Reading a nanobody's interface with PdaA

The starting design is a nanobody that sits mainly against loops of the probable polysaccharide deacetylase PdaA from Bacillota, touching it with all three CDRs and part of the framework.

Target: MKKVILVIFCTAILMSGCSSNTADTVSNDVQQVNVSYDQMNNEGIGWGFVRKKGAPPEIPNSQKEVLRKYDCYYIDENAPKTLYLTFDEGYENGYTSKILDVLEQTSTPAAFFVTGPYLENQQELVQRMIDGGHIVGNHTVNHPNLPKQSVETEQKELSDLNKMCEEMYGVSMKYMRPPEGEYSERVLAVAKDMGYRTILWSFAYKDWDINMQQGADYAFNQVTPYLHDGAVLLLHAVSSDNANALEDIINYAKNEGYTFKSLDELQ

Starting binder: EVQLVESGGGLVQPGGSLTLSCAASGFTGLIFAMAWYRQAPGKKRELVAYIYADLEPDYMKSVKGRFTISRDNAKNSVYLQMNSLRAEDTAVYYCAAEQWGDRYDYWGQGTLVTVSS

Predicted starting complex, target first:
Amino acid sequence: MKKVILVIFCTAILMSGCSSNTADTVSNDVQQVNVSYDQMNNEGIGWGFVRKKGAPPEIPNSQKEVLRKYDCYYIDENAPKTLYLTFDEGYENGYTSKILDVLEQTSTPAAFFVTGPYLENQQELVQRMIDGGHIVGNHTVNHPNLPKQSVETEQKELSDLNKMCEEMYGVSMKYMRPPEGEYSERVLAVAKDMGYRTILWSFAYKDWDINMQQGADYAFNQVTPYLHDGAVLLLHAVSSDNANALEDIINYAKNEGYTFKSLDELQ
Amino acid sequence: EVQLVESGGGLVQPGGSLTLSCAASGFTGLIFAMAWYRQAPGKKRELVAYIYADLEPDYMKSVKGRFTISRDNAKNSVYLQMNSLRAEDTAVYYCAAEQWGDRYDYWGQGTLVTVSS
């Protein structure tokens, strides 16, 4: 009896007679993958770090190795004077159009991690993101805490959103960001096996509380001291402070010698 | 199991001072940010002060210059020094911990501060 006869494939459902040299059945491969996930470490880890002014946060090497194993990135470790601008989009607060205007005016690529309601309800803005050359990333359909879900629920949350994006906009999603920044080894493994690069961040501040917006100067002073080589910046588009400061932040960063790049260039 | 336990509340006269403490336990990984919120009777809960793991603080406008937030990362503890207290500072004060950048997942049960003569 050997597995070699079936060779190799960890492939999708049998659909039109795929199998052998490649081939024992697709359903056997799926079953084996699910058993493997059920035995993985599924302890939830909230992503967090000590921020450093002008430098990357220090992350334990053992934690970095887990992230690398599963194509999970919080920084580009070999990218001097490079910034990756990212936004999480749970709902529209009236500022995404201004953010997109600034990105266009400054020729700055960004990524927008969106949920199902955002894709469905904000079609003009999502089309502008795509037309502007920005990345539309997978933030799951319903924003569940992924370590608390079954493997099957995580797979459905990711695949359903990608399918919506393909059907509505003609593009496939290649990047995911876990809701709440919470992951487990199993969560990362499932996302990798589905073809995602998982994107965390190396800088954030409390910008999502719409009752705590203090003006453009506040956002500028919260962000600019923390710029660093290869940073993945997490901002929230619901913030009026961010929207009103973004042009000045981008111009400051460029004057300091930084280049903004697409996540497609992240190594 | 994650727990946050506040202490230090009480009755104080206007112009007086109090120090609130909160000890967090049961967390896996570094607590990204810790905060104090307060809720006066009949009002929404509001952020008072916020502090990141790098010890950078932030404050609501009405408490800037009177309140100081600090934290001890080794003890997973956060403190609120409240000076020049006013009647409008009367509230239940809640400790909160955030493991990522867009909401609080963990809350204490609160400690009452009453500012009155």

Numbering runs sequentially along each chain. CDR1 lies by target Phe49 and Val50, CDR2 by target Arg51 and Lys206, and CDR3 by target Glu180 and Trp208. All structures and binding outcomes here come from computation rather than experiment. Each candidate makes substitutions in the incumbent, the best binder so far, and the contact partners named belong to the target.

What do Tyr52Phe and Arg103Lys do? Tyr52 rests against Arg51 and Tyr205 and hydrogen-bonds to the Lys206 backbone, while Arg103 forms a salt bridge with Glu180.

Result: Predicted affinity decreases sharply, and no reliable pose emerges. The missing hydroxyl, the reshaped positive group or both may be responsible.

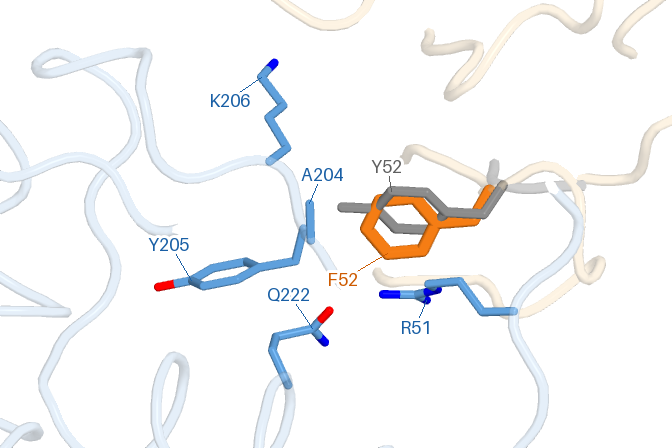
Tyr52Phe near target Arg51, Tyr205 and Lys206, with the old side chain gray, the new one orange and target residues blue. Dashes in these pictures mark polar contacts in a single prediction; the description keeps to bonds found in a majority of the models.

What if Tyr52Phe comes with Arg103Val, putting a short hydrocarbon in place of Glu180's partner?

Result: This candidate ranks far worse and cannot be placed with confidence. Both pairs remove the tyrosine hydroxyl, but neither isolates its effect.

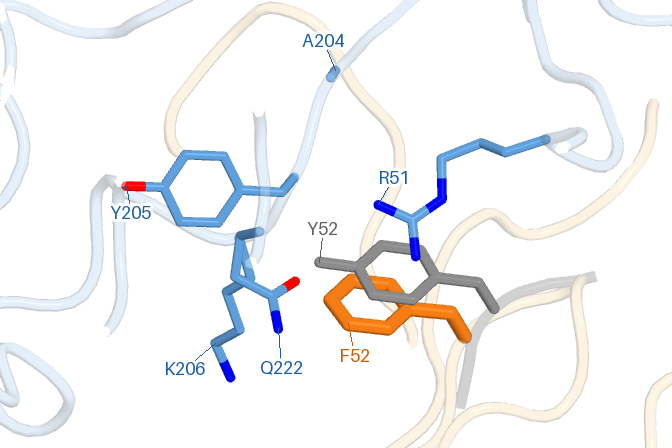
Tyr52Phe among target Arg51, Tyr205, Lys206 and Gln222.

How about Asp54Lys with Asp105Ser? Asp54 pairs with Arg51 and hydrogen-bonds to Tyr226, whereas Asp105 has no lasting contact.

Result: Predicted affinity is much lower. The pose is uncertain, though repulsion between the new lysine and target Arg51 is a plausible cause.

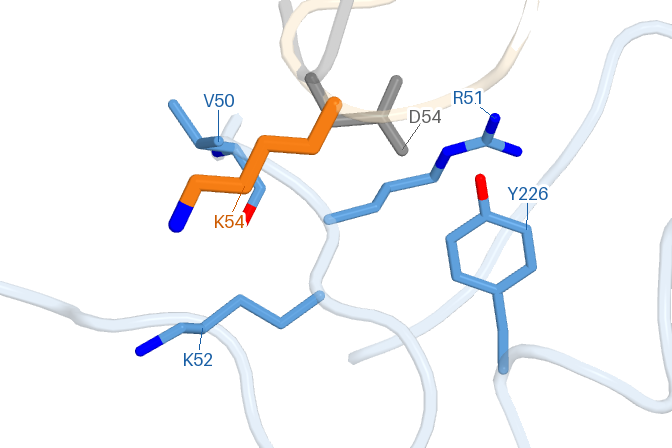
Asp54Lys, laid onto the incumbent's pose, near target Arg51 and Tyr226.

What follows from Leu30Ile and Tyr104Leu? Leu30 touches Phe49 and Val50, and Tyr104 leans on Trp208.

Result: Predicted affinity increases, making this the incumbent. Ile30 lies against Gly48 and Phe49, while Leu104 only grazes Trp208, which binder Glu98 now touches. Isoleucine may fit its loop better, or the smaller leucine may let CDR3 resettle.

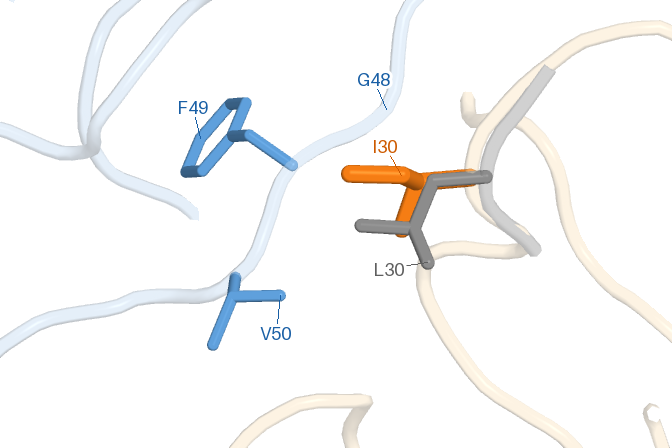
Leu30Ile beside target Gly48, Phe49 and Val50.

How do Pro57Thr and Trp100Tyr fare? Pro57 has no regular partner, and in the incumbent Trp100 meets Trp201, Ala204 and Tyr205.

Result: The candidate ranks better, and both substitutions carry forward. Tyr100 sits against Gly46, Trp47, Glu180 and Glu182, hydrogen-bonding to the last, so a smaller polar side chain may suit this spot. Thr57 makes no lasting contact but could act through loop shape, since neighbouring binder Asp58 gains a salt bridge to Lys206.

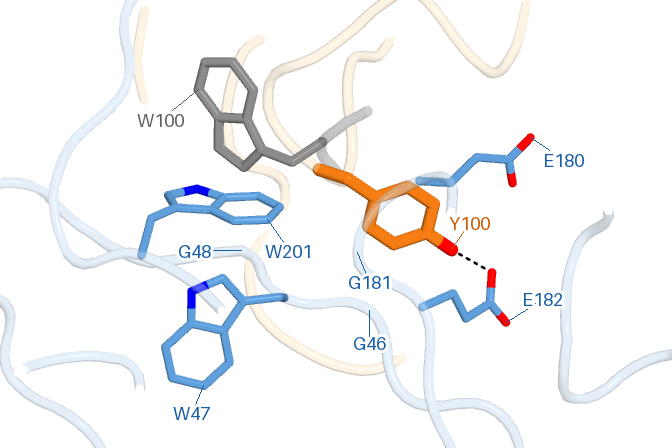
Trp100Tyr with target Gly46, Trp47, Glu180, Glu182 and Trp201.

What about Tyr50Thr and Leu104Phe? Tyr50 lies against Lys206, and Leu104 now rests on Trp208.

Result: The pair is predicted to weaken binding greatly. Thr50 scarcely reaches Lys206, Phe104 meets Glu180, and binder Asp58 and Arg103 lose their salt bridges. Threonine is probably too short to support the lysine's hydrocarbon stem, and phenylalanine may displace Arg103.

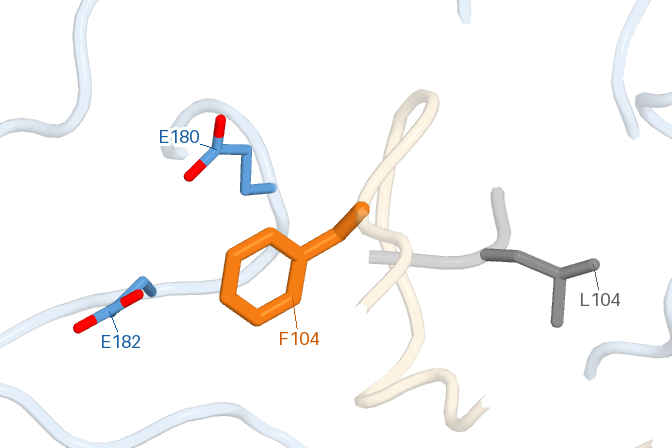
Leu104Phe near target Glu180 and Glu182, with the old binder laid onto the new pose.

And if Tyr50Thr is paired with Glu98Met? Glu98 touches Trp208 and hydrogen-bonds to it.

Result: Predicted affinity is far lower. Met98 contacts Lys206 and Trp208, but Thr50 again hardly meets Lys206 and the same salt bridges vanish. The repetition suggests, without proving, that the tyrosine ring matters.

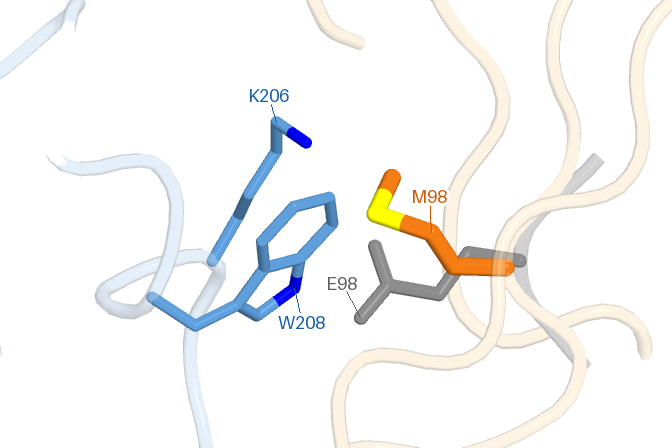
Glu98Met beside target Lys206 and Trp208.

What happens with Asp54Trp and Leu104Trp? Asp54 holds Arg51 and Tyr226, while Leu104 contacts Trp208.

Result: The design ranks far worse, with no dependable pose. Tryptophan cannot replace aspartate's charge, and either bulky ring might crowd the interface.

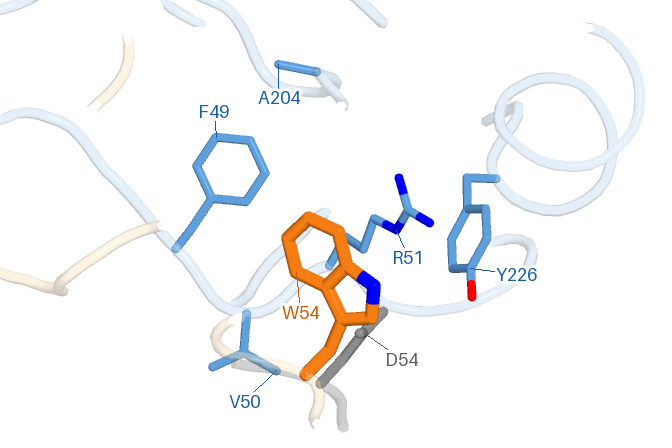
Asp54Trp near target Val50, Arg51 and Tyr226.

Suppose Asp54Trp comes instead with Arg103Val, replacing the arginine that pairs with Glu180?

Result: Predicted affinity decreases steeply, again without a trustworthy structure. Removing salt-bridging groups from both CDR2 and CDR3 is a likely explanation.

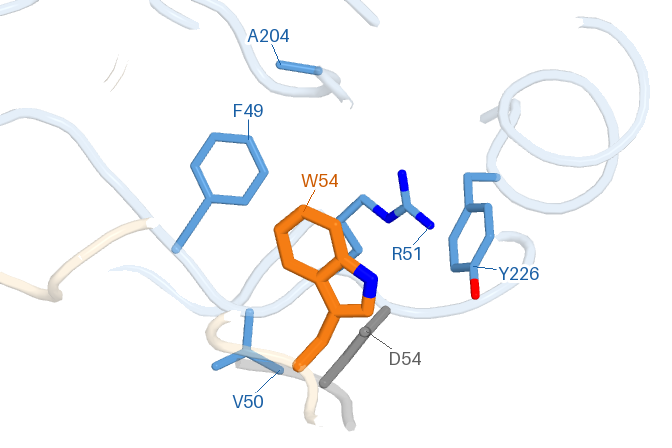
Asp54Trp among target Phe49, Arg51, Ala204 and Tyr226.

Where do Phe32Trp and Asp58Glu lead? Phe32 nestles against Phe49, Arg51 and Ala204. Asp58 pairs with Lys206 and hydrogen-bonds to Gln214 and Tyr218.

Result: This candidate ranks much worse. Trp32 keeps the same neighbours, Glu58 retains only Tyr218, and binder Leu47 loses touch with Lys206. Larger side chains may disturb a close fit despite their similar chemistry.

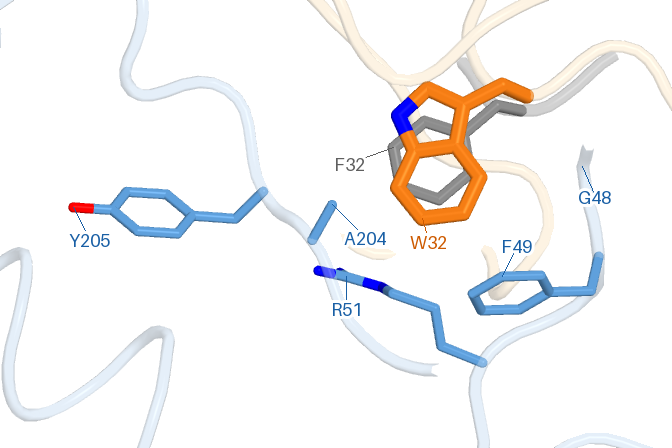
Phe32Trp beside target Phe49, Arg51 and Ala204.

What of Phe32Leu and Arg103Phe, replacing the ring beside Phe49 and the charge beside Glu180?

Result: A large decrease in predicted affinity follows. Leu32 touches only Gly48, and Phe103 merely brushes Glu180 and Trp208. Lost aromatic packing and lost charge pairing could both contribute.

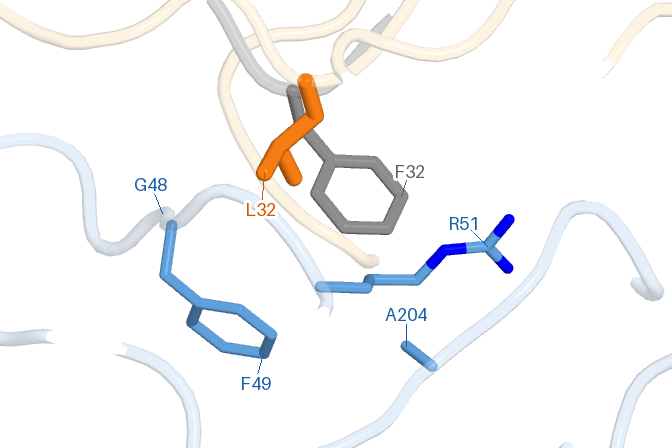
Phe32Leu with target Gly48, Phe49, Arg51 and Ala204.

How do Asp58Ser and Asp102Gln compare? Asp58 engages Lys206, Gln214 and Tyr218, while Asp102 just skims His143, Glu180, Trp208 and His236.

Result: Predicted affinity is lower. Ser58 hardly reaches Gln214 or Tyr218, and Gln102 settles against Glu180, which binder Arg103 releases. Serine may be too small for aspartate's partners, and glutamine may compete with the arginine.

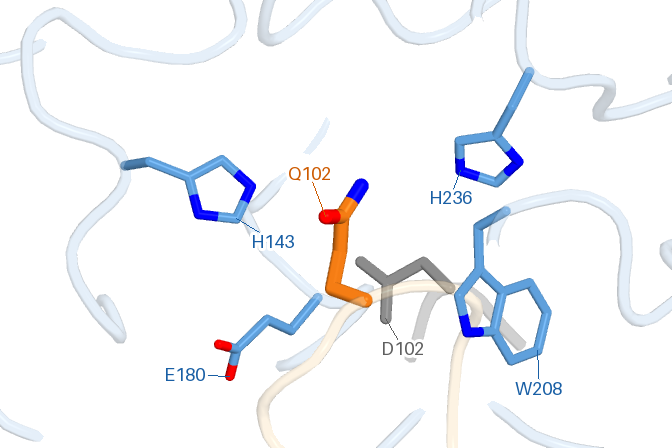
Asp102Gln among target His143, Glu180, Trp208 and His236.

What is the effect of Ile30Val with Ala53Leu? Ile30 touches Gly48 and Phe49, and Ala53 touches Val50.

Result: These substitutions are predicted to weaken binding substantially. Val30 keeps only Gly48, while Leu53 reaches both Phe49 and Val50. Valine may underfill its site or leucine may crowd the loop, but the contacts do not clearly explain so large an effect.

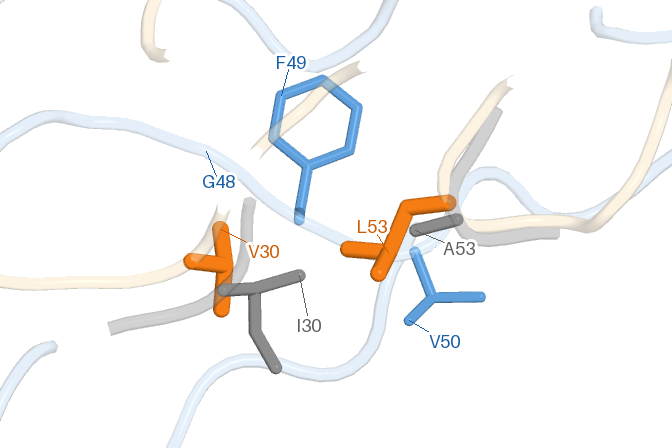
Ile30Val and Ala53Leu beside target Gly48, Phe49 and Val50.

What comes of Glu56Asn and Asp58Tyr? Glu56 forms a salt bridge with Lys53, and Asp58 links to Lys206, Gln214 and Tyr218.

Result: The pair ranks far worse. Asn56 makes only glancing contacts, Tyr58 lies against Met212 and Gln214, and binder Arg103 loses Glu180. Packing by the ring may not compensate for aspartate's polar bonds.

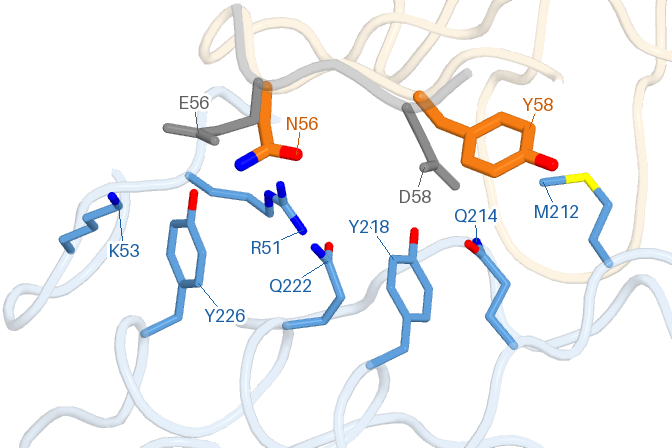
Asp58Tyr and Glu56Asn with target Arg51, Lys53, Met212, Gln214 and Tyr218.

What do Glu56Ser and Tyr100Thr bring? Glu56 pairs with Lys53, while Tyr100 touches Gly46, Trp47 and Glu180 and hydrogen-bonds to Glu182.

Result: Predicted affinity is higher, and the candidate becomes the incumbent. Ser56 hydrogen-bonds to Arg51. Thr100 fits against Gly46, Trp47 and Gly181 and hydrogen-bonds to the Glu180 backbone. Target Lys206 trades its salt bridge with binder Asp58 for one with Glu98 and gains a hydrogen bond to binder Tyr37. Short hydroxyl side chains may allow closer seating, though their separate shares are unknown.

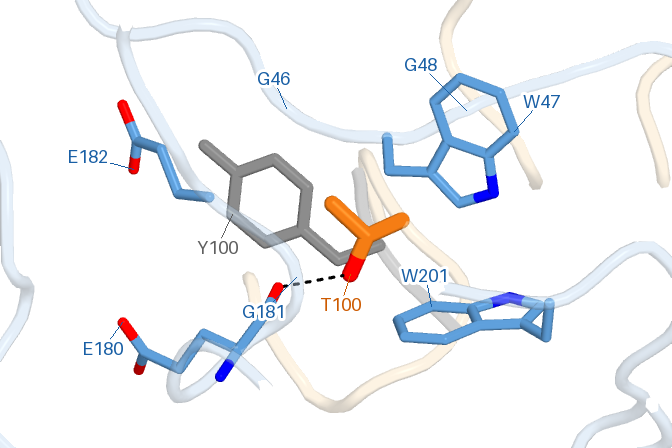
Tyr100Thr among target Gly46, Trp47, Glu180 and Gly181.

This last incumbent is the best overall and ranks far better than the start. It carries Leu30Ile, Glu56Ser, Pro57Thr, Trp100Thr and Tyr104Leu.

Final binder: EVQLVESGGGLVQPGGSLTLSCAASGFTGIIFAMAWYRQAPGKKRELVAYIYADLSTDYMKSVKGRFTISRDNAKNSVYLQMNSLRAEDTAVYYCAAEQTGDRLDYWGQGTLVTVSS

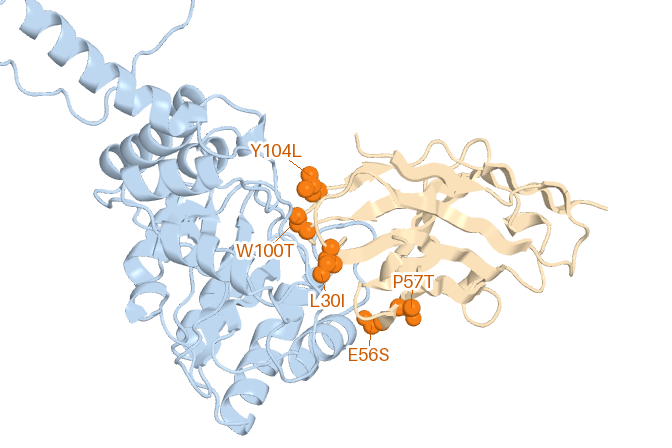
The final complex, with the target pale blue, the binder pale orange and side chains that differ from the start as orange spheres.

For this target, the predictions favor snug hydrophobic cover around target Phe49 and Val50 from binder Ile30, Phe32 and a small Ala53. They favor binder tyrosines at 50 and 52 around target Lys206, with Glu98 supplying an opposite charge, and binder aspartates at 54 and 58 facing target Arg51 and Tyr218, respectively. Short hydroxyl side chains suit binder positions 56 and 100. Leucine is favored at 104 and arginine at 103, although that arginine finally rests on target Trp208, so its value may go beyond its earlier salt bridge.

Because substitutions come in pairs, the cautions are inferences. The predictions argue against removing the binder's charges at 54 and 103, replacing the tyrosines at 50 and 52, resizing 32 or 58, shortening 30, or adding bulk at 53 or 104.